The target was DNA-binding protein HU-beta from Cereibacter.

Target sequence: MTRLNKSDLVSTVAEKVGVSRLAVQTVLDEAVEQIANAVRCGDSITLTGFGSFKPRHRPARTGRNPRTGEAVAIPASTSIGFTPSRRGGV

Starting binder: SDSDDDYEKIFSALAAWILIDLIEEGLESGSISKEIMKELAENIKNMLKENGLDELAKFIEEIMKKID

In silico complex, binder last:
């Protein structure tokens, strides 16, 4: 069974718009990369009526591994969160 | 890896956004059948759940109920 249907979405969009699948895939991959880059720089990207991509920060913490007797430093990390708009629930 | 998780999350949200637009345009014009739209919606819903976007998956499910 198909797990992730990136290929199916790409084909449907390509047919509807009348462009190659490669062009659609390239645009979608670039859109993902641009969103990721903006959010890593601390920006939010809002898709009006749908939701926003925002930075999700995890602060640096001391990990637990008491069996080794050493604290393990866990560096701060940044990931990407998505928050749906409440507009659909109005 | 860490960047793969972010990629899949962004992609699944974009796919949902595109699907909503396709529903509004494709069903009105008749250019995409209800069966194809339901298959895409099911796949996108599953991707959203695997990426921790359960509220958006529920939103897709609610939209599909209105279509019959």
């Amino acid at each position: 069974m198909t797990r992730l249907n990136k290929s199916d979405l790409v084909s449907t969009v390509a047919e509807k718009v009348g462009v190659s699948r490669l062009a659609v895939q390239t645009v979608l991959d670039e859109a993902v990369e641009q969103i990721a880059n903006a959010v890593r720089c601390g920006d939010s990207i809002t898709l009006t009526g749908f939701g926003s991509f925002k930075p999700r920060h995890r602060p640096a913490r001391t990990g637990r591994n008491p069996r080794t007797g050493e604290a393990v430093a866990i560096p701060a990390s940044t990931s990407i969160g998505f928050t749906p708009s409440r507009r659909g629930g109005v | 890896s860490d960047s793969d998780d972010d990629y899949e999350k962004i992609f699944s949200a974009l796919a949902a956004w595109i699907l909503i637009d396709l529903i509004e345009e494709g069903l009105e014009s008749g250019s995409i059948s209800k069966e194809i739209m339901k298959e895409l919606a099911e796949n996108i819903k599953n991707m959203l759940k695997e990426n921790g976007l359960d509220e958006l998956a529920k939103f897709i499910e609610e939209i599909m109920k209105k279509i019959d």

Every structure here was modeled, so each effect on binding is a prediction, not a measurement.

## Variant 1

I10F+I32V was predicted to diminish binding. In the starting binder, I10 on helix 1 nestled among the target's V32, I35, A36, F53 and I80, while loop residue I32 only grazed target K16. The variant could not be placed reliably. Phenylalanine may have been too bulky for that hydrophobic pocket.

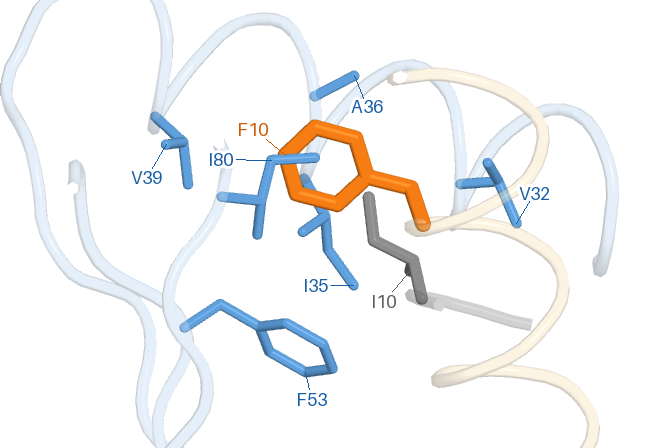
I10F beside target V32, I35, F53 and I80, with the old side chain gray, the new one orange and target residues blue. Throughout, dashed lines are the polar contacts of just the one model drawn; the discussion ignores those that don't recur across predictions.

## Variant 2

With D4E+N43K, predicted binding was essentially unchanged, and neither mutation was kept. Binder position 4 made no lasting contact either way. On helix 2, N43 had brushed target N5 and D8, whereas lysine lay against L4 and formed a salt bridge with D8. That new charge pair brought no evident net gain.

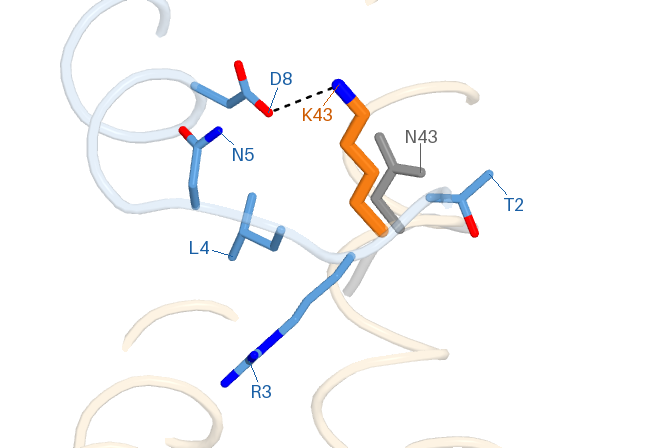
N43K beside target T2, R3, L4, N5 and D8.

## Variant 3

L22E+I32Y+L56F diminished predicted binding. The binder's L22 and I32 had hardly reached target K16, but L56 on helix 3 had rested against target F50 and F82. A larger ring might have crowded those phenylalanines, although without a dependable pose the cause remained open.

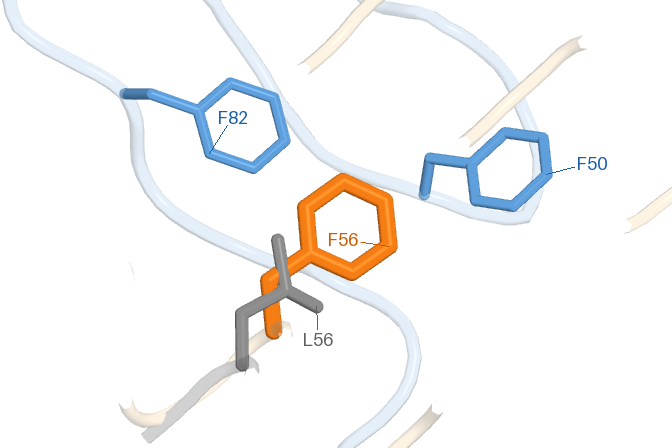
L56F beside target F50 and F82.

## Variant 4

Y7K+F59R was predicted to boost binding and became the parent sequence. On helix 1, Y7 had hydrogen-bonded to target K6 and D29. Lysine traded those bonds for a salt bridge with target E33 and preserved the contact with V32, a plausible fit for its hydrocarbon stem and charged tip.

On helix 3, position 59 shifted from target G88 to R87, bringing two positive charges together, which hardly explained a gain. Binder S3 also acquired a hydrogen bond to target R40. Neither mutation was tested alone.

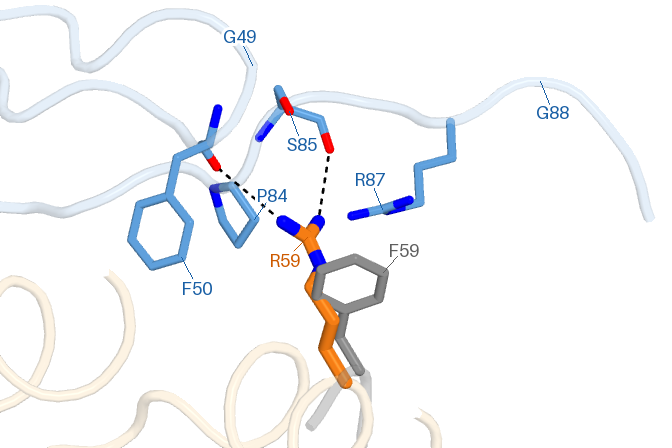
F59R beside target P84, S85, R87 and G88.

## Variant 5

S3E+I36R boosted predicted binding again, and both mutations were carried forward. On helix 2, I36 had skimmed target T12, and the longer, polar arginine hydrogen-bonded to it. Early in helix 1, E3 lay against target R40 in place of serine's hydrogen bond. The new bond, the acid near a positive charge, or both may have helped.

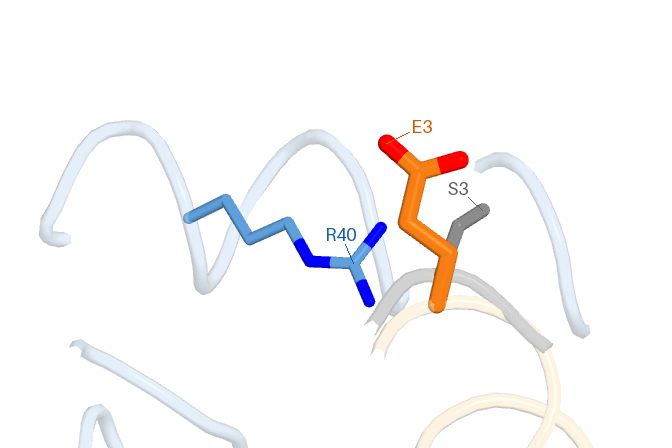
S3E beside target R40.

## Variant 6

D6P+I10M was predicted to diminish binding sharply. Binder D6 had formed a salt bridge with target R40 and a hydrogen bond to the backbone of I80, and proline's side chain could supply neither. Methionine meanwhile put a flexible chain in place of the branched I10. No credible pose emerged, and either change could have been responsible.

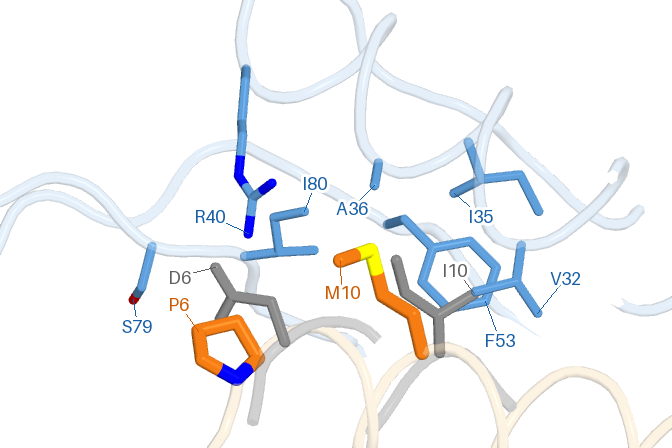
D6P+I10M laid onto the parent's pose, near target V32, I35, R40, F53 and I80.

## Variant 7

For S29T+N43K+M47L, the prediction was diminished binding. Binder position 29 stayed out of contact. K43 exchanged a hydrogen bond with target D8 for a salt bridge and lost contact with N5, while binder L47 touched N5 as methionine had. Binder F11 and R36 even gained contacts with target L9 and E15, respectively, so the contacts did not explain the decline.

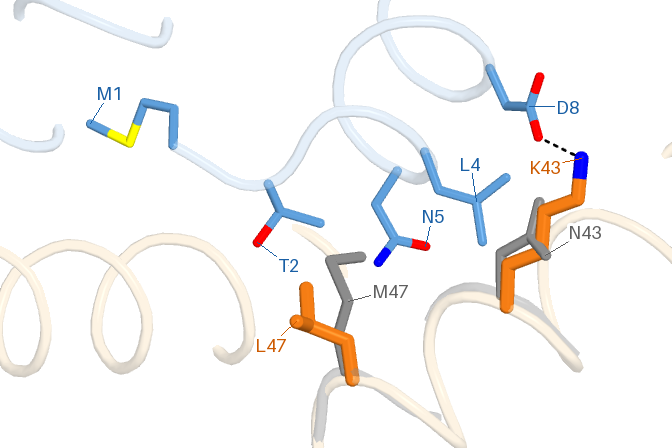
N43K+M47L beside target L4, N5 and D8.

## Variant 8

I10K+I18Y greatly diminished predicted binding. Both helix 1 isoleucines had met hydrophobic surfaces, I10 in its pocket and I18 at target L9. The variant found no convincing placement. Burying a lysine charge was probably costly, though the larger tyrosine could have contributed.

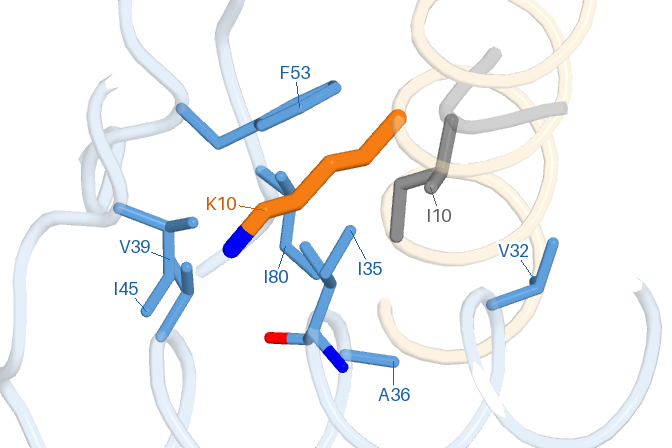
I10K laid onto the parent's pose, among target V32, I35, A36, F53 and I80.

## Variant 9

E3Q+K9A+I10L+N43T was predicted to diminish binding severely. In the parent sequence, E3 touched target R40, K9 hydrogen-bonded to the backbone of target I80, and N43 bonded to target D8. The variant's pose was uncertain. Leucine preserved hydrophobicity at position 10, hinting that shape mattered too, but three accompanying mutations clouded that inference.

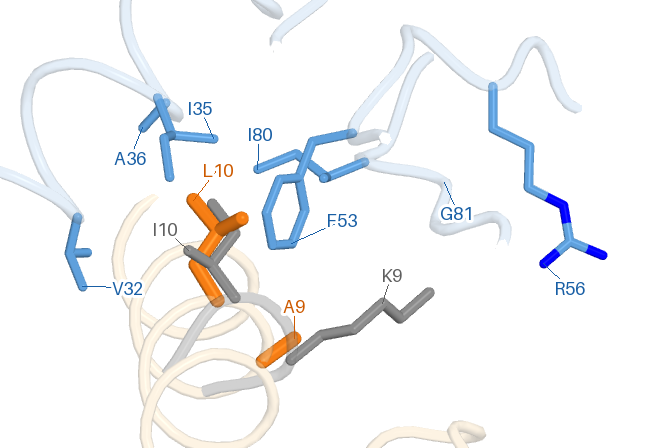
K9A+I10L beside target V32, I35, F53, R56 and I80.

## Variant 10

Predicted binding diminished with L22F+L40R. Binder F22 extended its reach from target K16 to T12 and V13. On helix 2, the new arginine gave up leucine's contact with target D8, paired with E15 and hydrogen-bonded to T12. However, binder R36 lost its own bond to T12, and binder M47 left target N5. The new contacts may simply have displaced more useful ones.

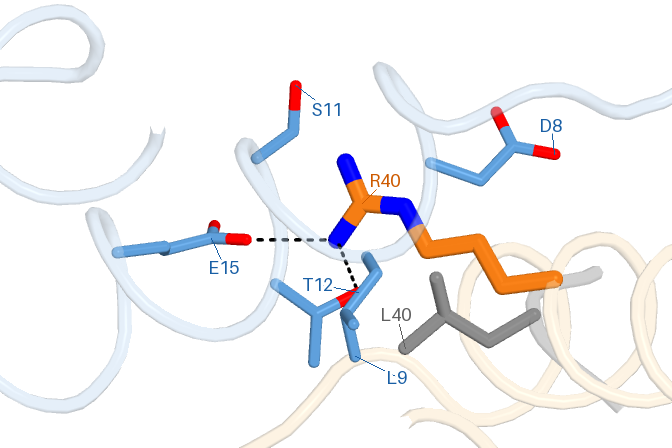
L40R beside target D8, T12 and E15.

## Variant 11

A13P+N43L was predicted to diminish binding steeply. Binder A13 had sat against target F53 and F82, and proline there would likely distort helix 1. Leucine also removed the amide through which binder N43 bonded to target D8. No trustworthy complex was available to separate these explanations.

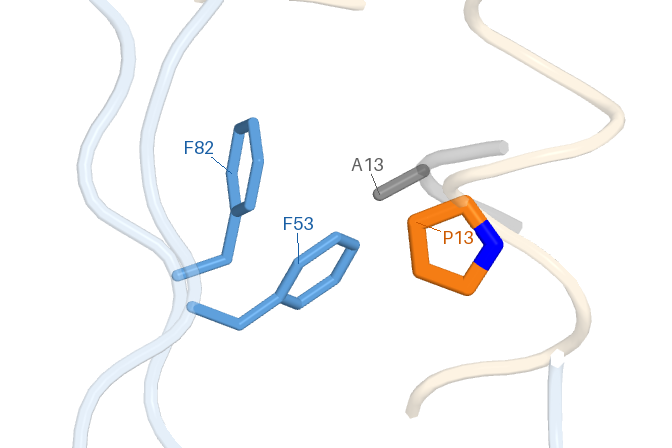
A13P laid onto the parent's pose, beside target F53 and F82.

## Variant 12

I10A+A13R+L40A also diminished predicted binding by a wide margin. The alanines trimmed side chains that had filled the hydrophobic pocket and touched target D8 and T12, while arginine brought bulk and charge to a position facing target F53 and F82. With no settled pose, lost packing and crowding were both plausible.

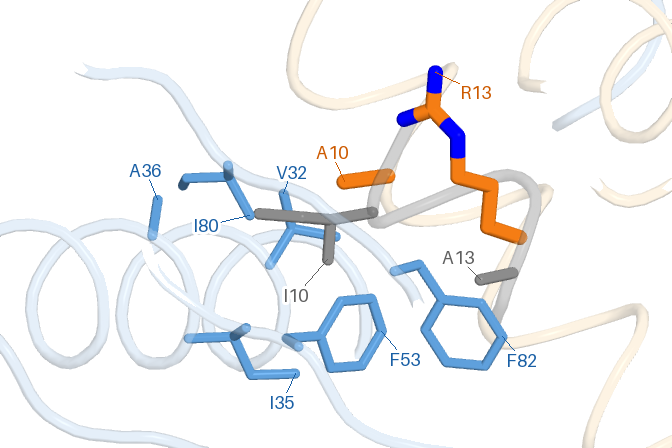
I10A+A13R laid onto the parent's pose, near target V32, I35, F53, I80 and F82.

## Variant 13

L22I+N43K+I44T+M47L was predicted to boost binding and became the parent sequence. Binder K43 now ran along target T2, R3 and L4, with a backbone-to-backbone hydrogen bond to L4 and a salt bridge to D8. Position 47 moved from target N5 to R3 and L4, binder T44 grazed L4, and I22 stayed against target K16.

Elsewhere, binder E8 paired with target R3, F11 shifted from target V32 toward N5 and L9, and binder L40 lost its contacts. A closer fit to the target's N-terminal loop may have explained the gain. Because N43K+M47L had also appeared in variant 7, any benefit from that pair seemed to depend on the accompanying mutations.

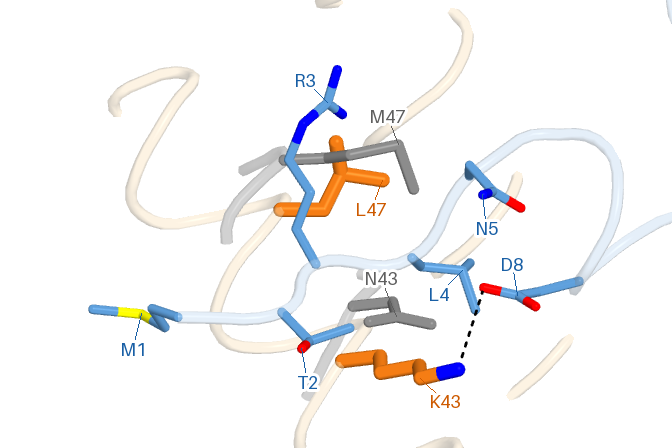
N43K+M47L beside target T2, R3, L4, N5 and D8.

## Variant 14

K9P+E50D diminished predicted binding. Binder K9 had hydrogen-bonded to the backbone of target I80, whereas proline merely brushed F53 and may have strained helix 1. On helix 2, the shorter D50 retained the salt bridge to target R3 but no longer lay along it. A salt bridge between binder E3 and target R40 also disappeared.

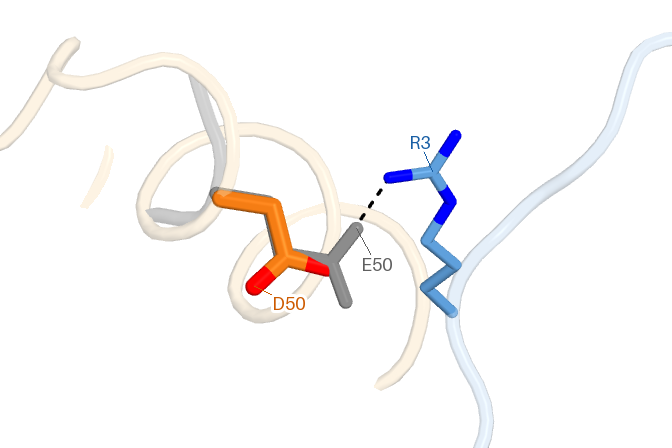
E50D beside target R3.

## Variant 15

W17Y+K43R+L47M+R59F was predicted to diminish binding greatly. Binder Y17 still met target L47 and F50, and M47 still met target R3 and L4. R43 held on to target L4 and D8 but lost T2 and R3, while F59 traded a hydrogen bond to the backbone of target S85 for contact with G88. These modest changes did not fully account for so large a drop.

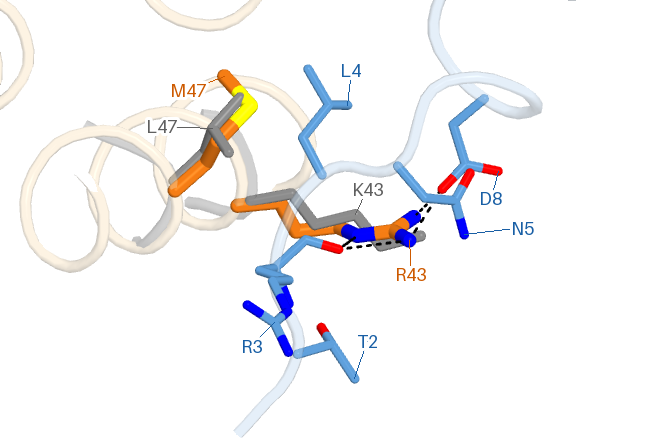
K43R+L47M beside target T2, R3, L4 and D8.

## Variant 16

D2P+L19M+S31N boosted predicted binding, and all three mutations were kept. On helix 1, M19 retained leucine's contacts with target L4 and L9 and added T12, perhaps through its longer reach. Binder P2 only grazed target R40, and loop position 31 stayed out of contact. Methionine was thus a plausible, unproven contributor. The gain came despite the loss of binder E3's salt bridge to R40.

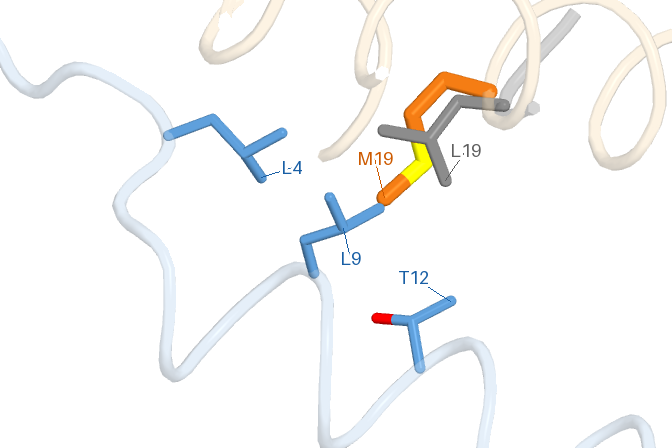
L19M beside target L4, L9 and T12.

## Variant 17

A16D+W17I was predicted to diminish binding drastically. On helix 1, W17 had covered target L47 and F50, with A16 at the edge of F50. The variant lacked a reliable pose. Removing the broad ring while placing an acid beside this hydrophobic patch probably spoiled the fit.

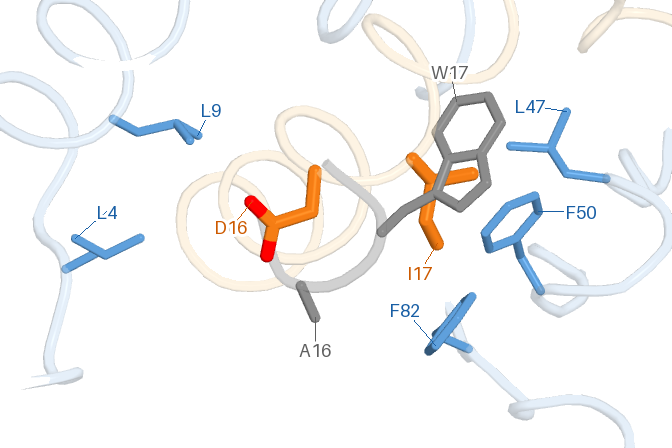
A16D+W17I beside target L47, F50 and F82.

## What the predictions favored

The best design was variant 16, which carried the mutations of variants 4, 5 and 13 as well and was predicted to bind far better than the start.

Final binder: SPEDDDKEKIFSALAAWIMIDIIEEGLESGNISKERMKELAEKTKNLLKENGLDELAKRIEEIMKKID

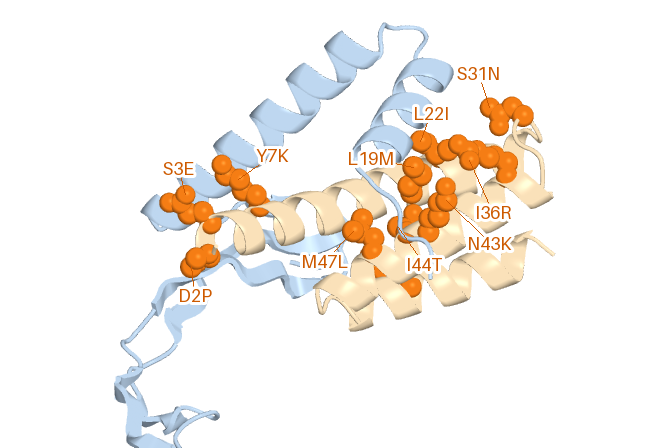
The final complex, with the target pale blue, the binder pale orange and side chains that differ from the start as orange spheres.

The predictions favored a hydrophobic face on helix 1: branched I10 in the pocket around target I35 and F53, small A13 against F53 and F82, and aromatic W17 over target L47 and F50. Binder F11, I18 and M19 covered target L9, and L56 on helix 3 met F50 and F82. Every variant altering position 10, 13 or 17 fared worse, though always with other mutations present.

Around that core, the favored polar residues complemented the target: binder D6 paired with R40, K7 with E33, and E8 and E50 with R3, while R36 hydrogen-bonded to T12. Binder K43 and L47 suited the target's N-terminal loop, but a gain appeared only alongside I22 and T44.

The predictions argued against charges facing the hydrophobic patches, resized core side chains, and proline at positions 6, 9 or 13, although it was tolerated at position 2. An extra salt bridge was no guarantee of better predicted binding.